The target is an Spx/MgsR family RNA polymerase-binding regulatory protein from Enterococcus faecium, and the binder is a 74-residue minibinder.

Target sequence: MMIKLYTGSGCSSSRRAKRWLIVHDIPFIEQNLIRQPLTKNEFIHLLKLTNNGVTEMLSTHSISYKNLVHRIDELSLSELYIEIRTSPSLLKKPIIYDQSAKQSSP

Starting binder: NNYSGPRVLVFLKDSAKYLKSKKDAKLLILLSKFLQTMVPDSYPKDDPEGQKEIKKHNKERDALIAKAEKIVAN

The two are predicted to dock like this:
Amino acid sequence: MMIKLYTGSGCSSSRRAKRWLIVHDIPFIEQNLIRQPLTKNEFIHLLKLTNNGVTEMLSTHSISYKNLVHRIDELSLSELYIEIRTSPSLLKKPIIYDQSAKQSSP
Amino acid sequence: NNYSGPRVLVFLKDSAKYLKSKKDAKLLILLSKFLQTMVPDSYPKDDPEGQKEIKKHNKERDALIAKAEKIVAN
Repeated sequence: MMIKLYTGSGCSSSRRAKRWLIVHDIPFIEQNLIRQPLTKNEFIHLLKLTNNGVTEMLSTHSISYKNLVHRIDELSLSELYIEIRTSPSLLKKPIIYDQSAKQSSP
Repeated sequence: NNYSGPRVLVFLKDSAKYLKSKKDAKLLILLSKFLQTMVPDSYPKDDPEGQKEIKKHNKERDALIAKAEKIVAN
């Protein structure tokens, strides 16, 4: 099990999750989304893990989401990725993902 | 499905599928139980749609834990 922890600066839930992983000696790789935004490939991989599509990944309480919601259905996937890249507050944080599970296995 | 709330997103659904060791299975159980404490407070108690989502995620988390517990037992 290899945990990827996507965090945000100033996010208390991100700090709680990180602290818990450290205390329990769970190996993980941290990626702060402010300093290192998702690549398009990372975004697509995470999107494929959702059950209900990209809105499952979005922070519906954020001001960035409230400014986007009225036109989100008109955006292509690439346009939505650019919105997320421009406004990282759109993404839920933390995102906890087991990287070992993304390997395809026959 | 995955663990979700307004501010937290967890993708652990497939983790039990690839677990090979009892150590990793025990860690998945502990992590899943910890994350349970973070998700339910994401919805108001007077939000019936949110309470349905919490129940759904709890059921999915319990299924992941059950799979990991089988690995620990073997």

The site takes in a helical face of the target running from S13 to H24, the strand from I95 to D98 with its flanking loops, and residues between L46 and H61. All structures and binding outcomes here come from computation, and none has been measured. Each round makes its substitutions on the baseline, the best design up to that point. The first baseline is the starting binder, for which no binding pose can be predicted with confidence.

In round 1, the L30K variant shows greatly improved predicted binding. The binder now has a defined pose, in which K30, on its second helix, rests against the target's W20. Lysine can lay its hydrocarbon stem along an indole ring while keeping its charge in water, which may suit this spot better than leucine does. With no reliable earlier pose to compare, that remains an inference. L30K enters the baseline.

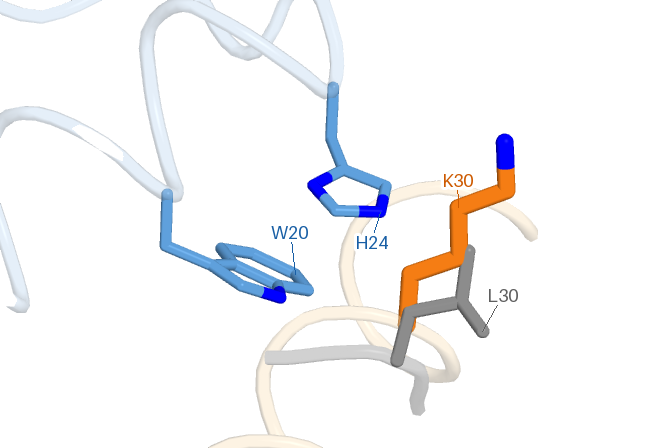
L30K beside target W20 and H24, with the old side chain in gray, the new one in orange and the target's residues in blue. Only one of the repeated predictions is pictured each time, with dashes for its possible hydrogen bonds; a bond that most other predictions lack is treated as absent in the text.

Round 2 brings V72I, a predicted improvement on the baseline. The position lies in the binder's third helix, and neither valine nor isoleucine holds a steady contact with the target. The extra methylene might help the binder's own packing, but the interface offers no explanation. V72I is carried forward with L30K.

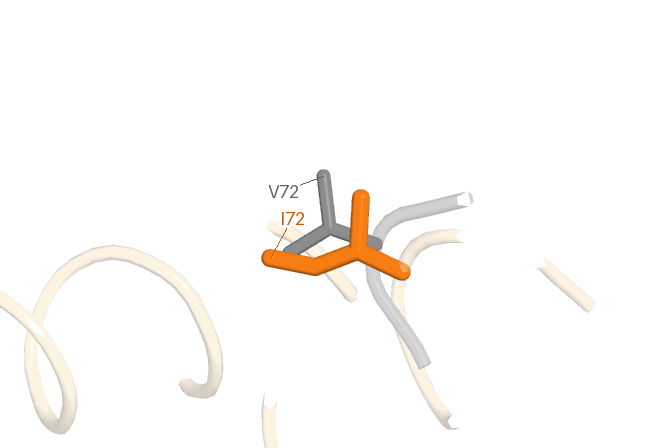
V72I, with no target residue close enough to be drawn.

Round 3 tests L28Y, and the computed verdict is strongly detrimental. In the second helix, leucine lies against the target's M1, and tyrosine does the same. New contacts even appear elsewhere, from binder V10, K30 and T37 to target I96, H24 and R16, respectively. These do not account for the loss, though a bulky, polar-tipped ring may fit this part of the binder poorly. L28 stays.

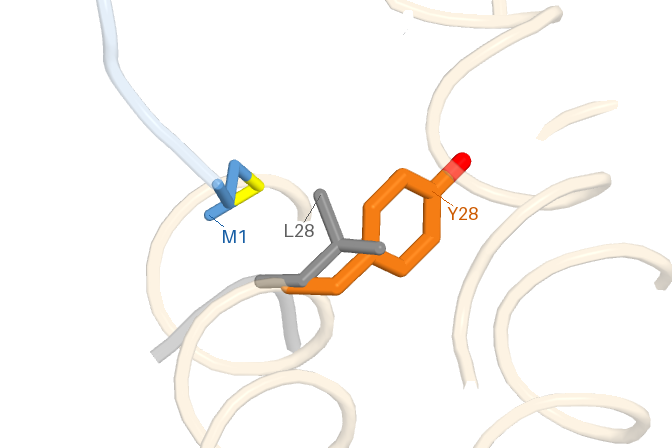
L28Y next to target M1.

The D24V variant of round 4 is expected to bind far worse. Binder D24, also in the second helix, only grazes the target's M1, yet with valine there the pose becomes uncertain. So faint a contact is unlikely to be the cause. Valine removes a charge and is a modest helix former, so the damage may be to the binder's own structure. The aspartate is kept.

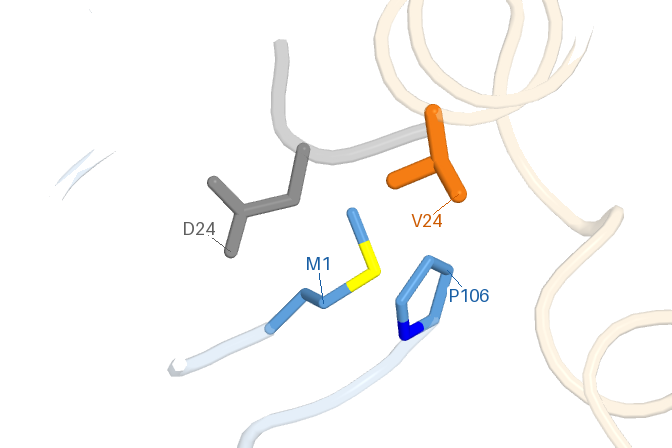
D24V near target M1 and P106.

In round 5, V8Y+K30V shows sharply reduced predicted binding. In the binder's N-terminal loop, V8 brushes target K92 and P94, while tyrosine settles on P94. Valine at binder position 30 keeps the contact with target W20 and adds H24 and I26. Meanwhile, binder S4 loses its hydrogen bonds to target E56 and K92. The result would fit a preference for lysine over a purely hydrophobic residue at 30, but the two substitutions cannot be separated. Neither is adopted.

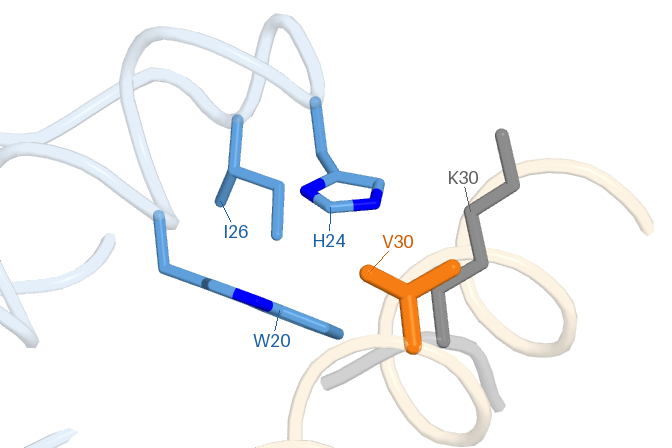
K30V with target W20, H24 and I26.

Round 6 brings S15D, a large predicted regression from the baseline. Serine, in the binder's first helix, sits against the target's D98 and hydrogen-bonds to it. Aspartate makes no steady contact, and binder L12 also comes away from D98, although binder Y18 picks up a hydrogen bond to it. Replacing a hydroxyl donor with a carboxylate beside another carboxylate probably trades attraction for repulsion. S15 remains.

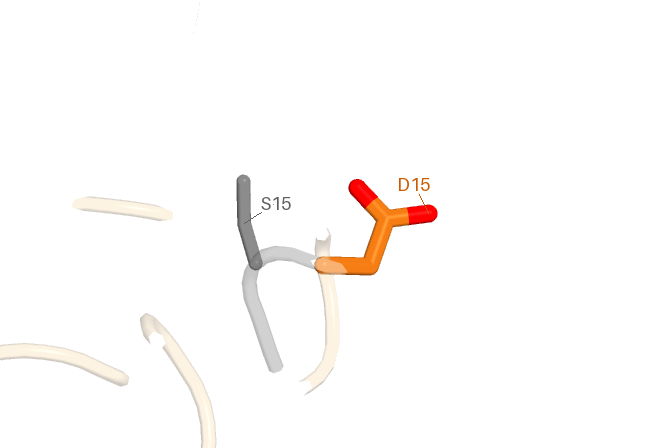
S15D, with the old binder laid onto the new pose and no target residue close enough to be drawn.

Round 7 tests L27Y, and the computed verdict is inconsequential. Leucine in the second helix touches the target's I26. Tyrosine spreads over target M1, D25, I26 and P27 and hydrogen-bonds to the backbone of D25. The wider footprint brings no clear gain, which suggests a rim position with room for a large side chain and little reward for one. The baseline does not change.

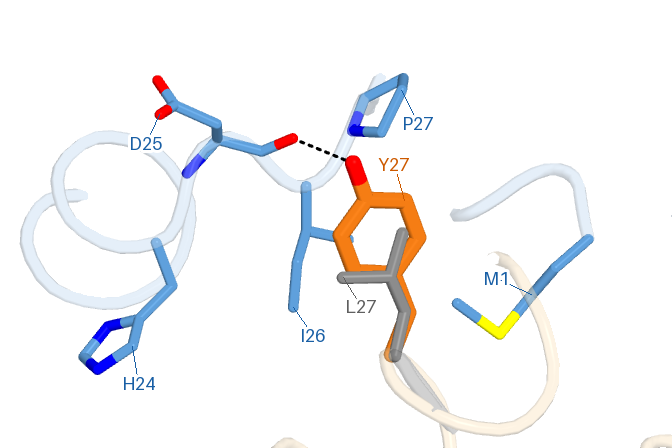
L27Y among target M1, H24, D25, I26 and P27.

The L35Y variant of round 8 is expected to bind much worse. This second-helix leucine makes only glancing contact with the target's I96, and tyrosine makes no steady contact at all. More telling, binder F11 loses its backbone hydrogen bond with target D98, and binder L12 leaves the same residue. The larger ring may disturb the pairing of the binder's short strand with the target's. L35 is retained.

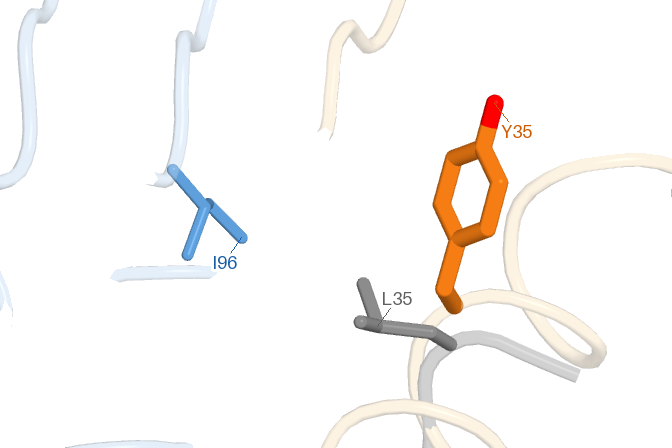
L35Y near target I96.

In round 9, R7G+L27S shows improved predicted binding. Each position keeps its contact: glycine in the N-terminal loop makes the same backbone hydrogen bond to target K93 as arginine, and serine still touches target I26. Elsewhere, binder K13 and D14 gain backbone hydrogen bonds to target Q103, while binder S4 lets go of target E56 and K92. Removing a positive charge near the target's lysines could help, as could a small polar residue at the rim, but neither can be credited alone. Both join L30K and V72I in the baseline.

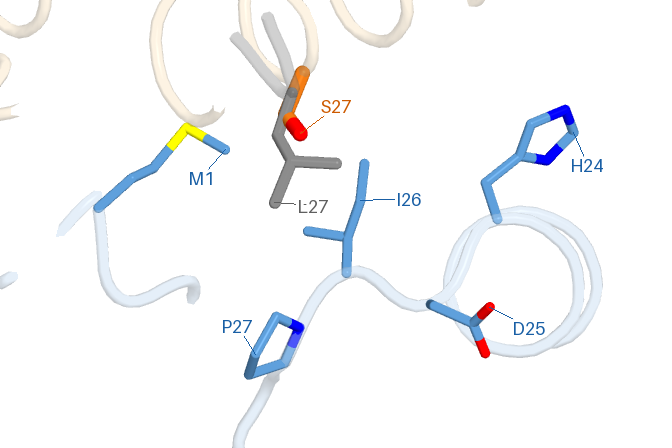
L27S with target M1, H24, D25, I26 and P27.

Round 10 brings S15A+F34Y, a large predicted regression. Alanine at binder position 15 still touches target D98 but cannot make the serine's hydrogen bonds to D98 and Q103. In the second helix, F34 covers target R16, A17 and W20, whereas tyrosine retains only A17 and W20. The pose shifts, and binder K13 and D14 lose their backbone bonds to target Q103. Removing one hydroxyl or adding the other could each be responsible, and the pair is dropped.

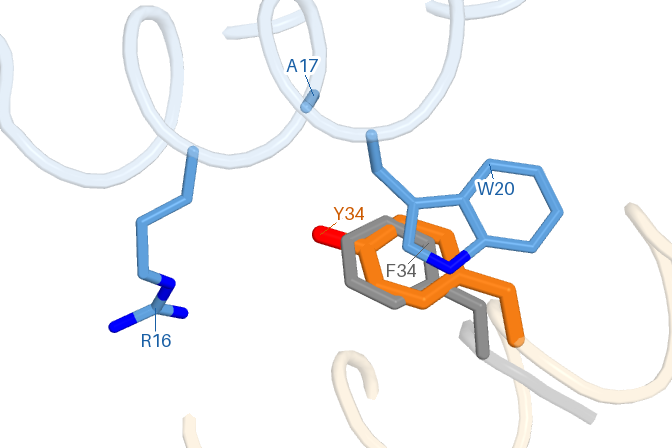
F34Y against target R16, A17 and W20.

Round 11 tests P48K, and the computed verdict is detrimental. Neither residue at this third-helix position contacts the target steadily, yet the distant contacts of binder K13 and D14 with target Q103 disappear. Proline may stiffen the turn after binder D47, which touches the target's H61, but the link to Q103 is unexplained. P48 stays.

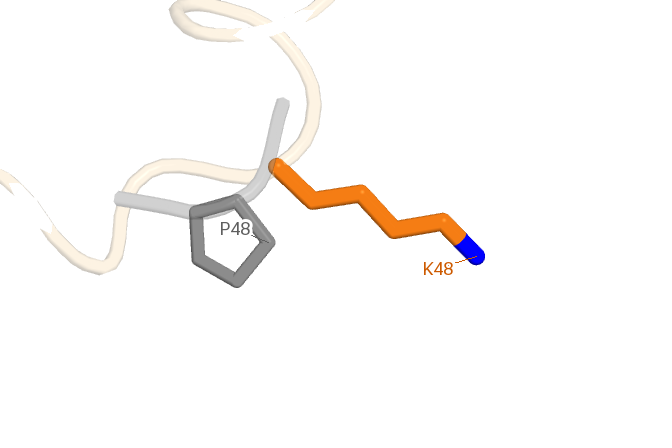
P48K, with no target residue near enough to be shown.

The L28Y+D41A variant of round 12 is expected to bind far worse. In the baseline, binder L28 touches target M1, and D41, further along the second helix, forms a salt bridge with target R16. The variant has no dependable pose. Alanine cannot pair with arginine, but L28Y was already very damaging alone, so this round does not establish what the salt bridge is worth. Neither substitution is kept.

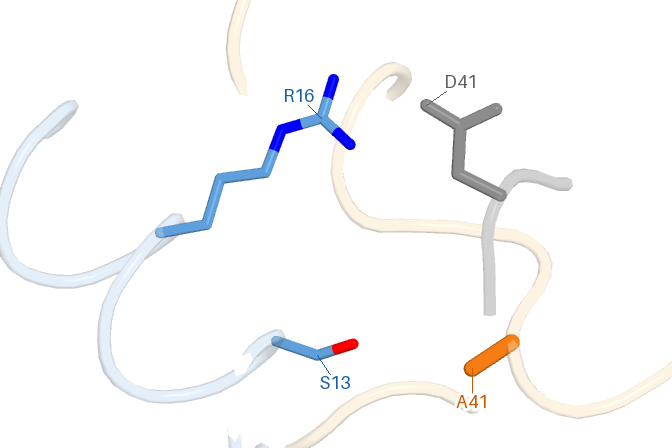
D41A near target S13 and R16, with the variant laid onto the earlier design's pose.

In round 13, P6D+F34Y shows reduced predicted binding. Proline in the binder's N-terminal loop rests on target H61, and aspartate exchanges that for a backbone hydrogen bond to target S59. Tyrosine at binder position 34 again misses target R16, and the contacts of binder K13 and D14 with target Q103 are again lost. F34Y is common to two weaker variants, which casts suspicion on it without isolating it. The baseline stands.

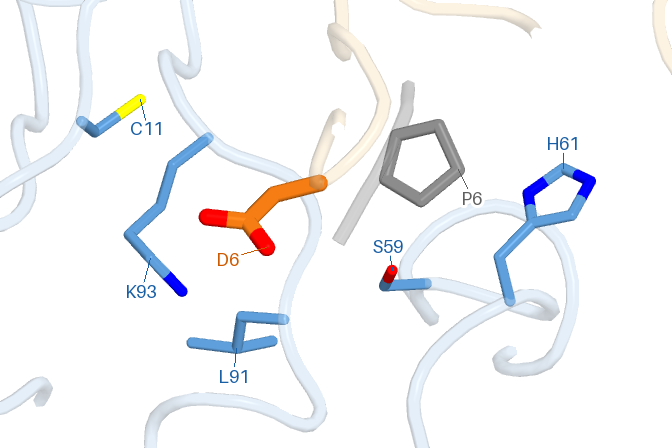
P6D among target C11, S59, H61, L91 and K93.

Round 14 brings H57F, a predicted regression from the baseline. This third-helix position has no steady target contact with either ring. Even so, binder P6 moves from target H61 to K93, and binder K13 and S15 lose hydrogen bonds to target Q103. Any effect is presumably indirect, perhaps through a polar interaction within the binder that phenylalanine cannot make. H57 is retained.

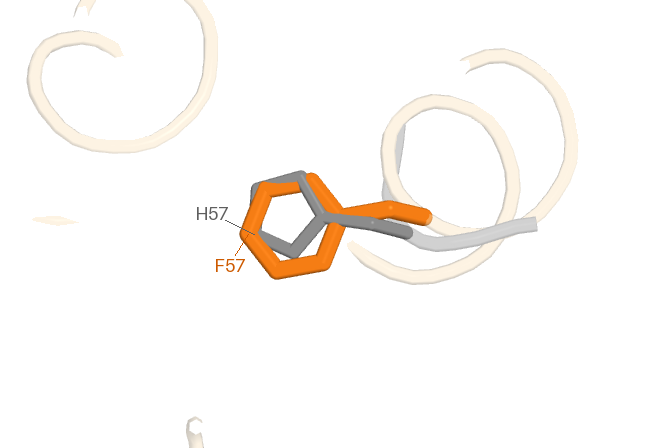
H57F, with no target residue within drawing distance.

Round 15 tests K13M, and the computed verdict is strongly detrimental. Lysine, in the loop after the binder's strand, makes a backbone hydrogen bond to target Q103. Methionine has no steady contact, and neighbouring binder D14 loses its hold on target Q103 and S104. Since methionine has the same backbone groups, the lysine side chain may help by keeping this loop exposed and suitably shaped. K13 remains.

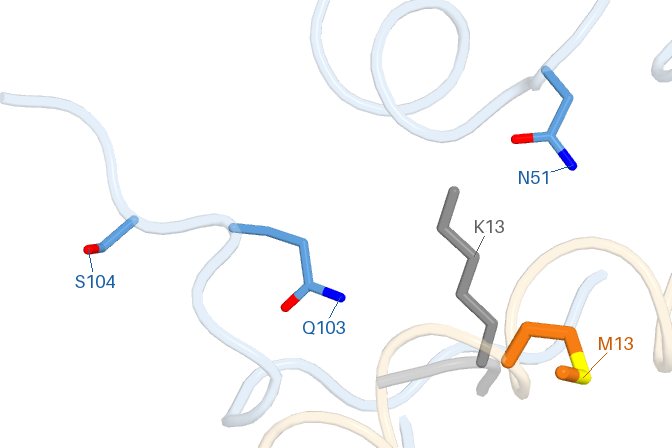
K13M near target N51, Q103 and S104.

The F34L variant of round 16 is expected to bind much worse. Leucine keeps the contacts with target A17 and W20 but gives up R16, and binder K13 and D14 come away from target Q103. As a single substitution, it shows that a hydrophobic side chain is not enough here. Phenylalanine is the only residue tried that spans R16, A17 and W20, probably because its broad ring fits there with no hydroxyl to accommodate. F34 stays.

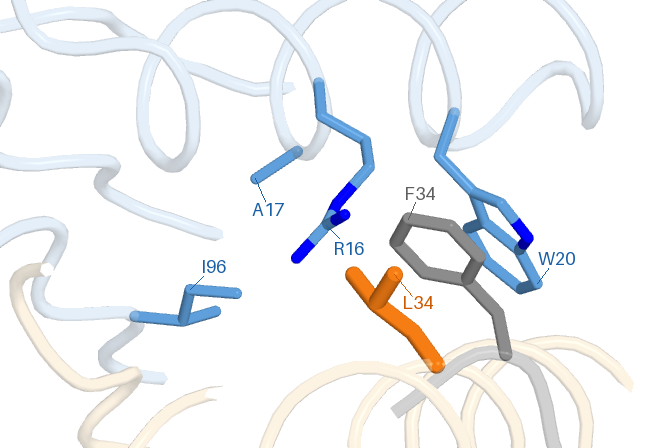
F34L with target R16, A17, W20 and I96.

In round 17, G7M+F11K shows reduced predicted binding. Methionine at binder position 7 keeps the backbone bond to target K93 and adds contact with S59, T60, H61 and K92. On the binder's strand, F11 nestles among target L46, L49, T50, I95 and Y97. Lysine retains L49, Y97 and the backbone pairing with I96 and D98, and gains a salt bridge to E56, but leaves L46, T50 and I95. The new contacts plausibly fail to repay a poorly filled hydrophobic pocket, though G7M may share the blame. Both are discarded.

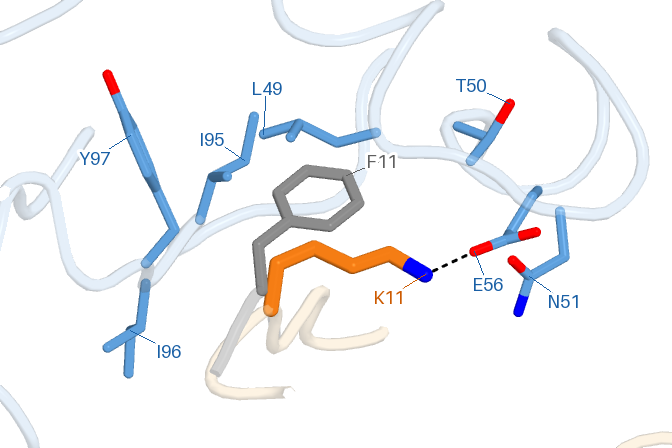
F11K among target L49, T50, N51, E56, I95, I96 and Y97.

Round 18 brings L31A+D47E, a large predicted regression. In the baseline, L31 of the second helix lies against target I3 and W20, and D47, in a binder loop, both touches and hydrogen-bonds to target H61. The variant cannot be placed on the target with confidence. Alanine would leave a hydrophobic gap and glutamate would move the carboxylate, and this round cannot tell the effects apart. The baseline is unchanged.

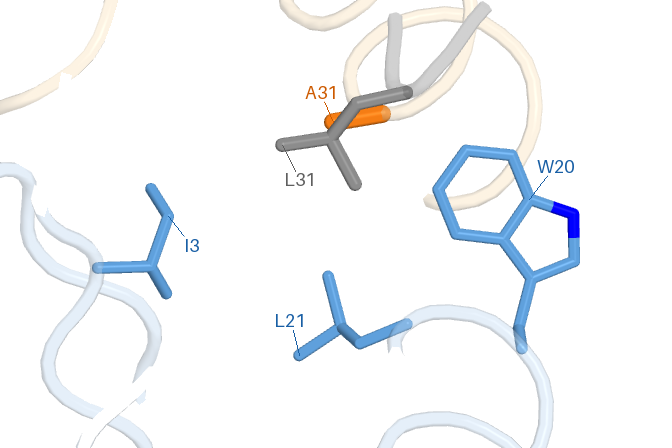
L31A beside target I3, W20 and L21.

Round 19 tests D47E alone, and the computed verdict is strongly detrimental. Glutamate has the same charge as aspartate but makes no steady contact with target H61, suggesting that the interaction depends on the shorter reach. This substitution is enough for a large loss, so the cost of L31A in the previous round remains unknown. D47 is kept.

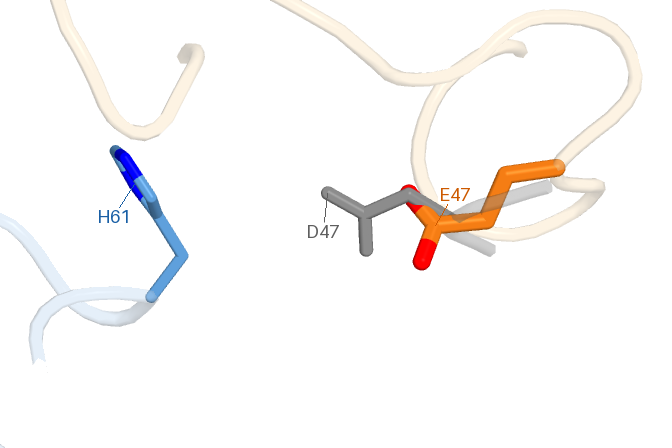
D47E next to target H61.

The best design overall is the baseline set in round 9, carrying R7G+L27S+L30K+V72I. It is predicted to bind far better than the starting binder, and its modelled interface is confident.

Final binder: NNYSGPGVLVFLKDSAKYLKSKKDAKSLIKLSKFLQTMVPDSYPKDDPEGQKEIKKHNKERDALIAKAEKIIAN

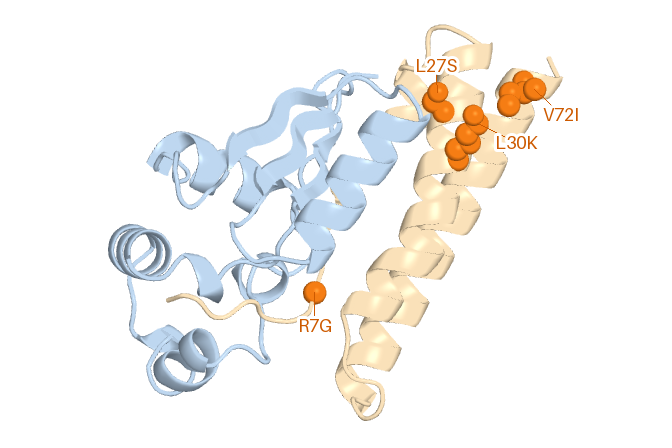
The whole final complex, with the target in pale blue, the binder in pale orange and the side chains that differ from the start as orange spheres.

For this target, the predictions favor a binder that pairs a short strand with the target's own and lays a helix across W20. Binder G7, L9 and F11 make backbone hydrogen bonds along target K93 to D98. L9, never varied, sits against target M57, K92 and I95, while F11 fills the neighbouring hydrophobic pocket and appears best left aromatic. Just beyond the strand, the predictions favor lysine at binder position 13 and a small hydrogen-bond donor at 15, facing target D98, where an acid should be avoided. The contacts of binder K13, D14 and S15 with target Q103 accompany the best design, but several fade after remote substitutions, so they are uncertain anchors.

On the binder's second helix, the favored residues are lysine at 30 and phenylalanine at 34, both against target W20, with leucine rather than tyrosine at 28 and 35. L31 and D41 make plausible contacts with target W20 and R16, respectively, but were never changed alone. Position 27 accepts side chains of very different sizes. Target H61 is best met by aspartate at binder position 47, where even glutamate fares badly. The predictions also favor keeping binder D24, P48, H57 and I72, although they make little or no contact with the target. Avoid adding bulk merely to touch more of the surface, since none of the variants that widened a side chain's footprint improved predicted binding.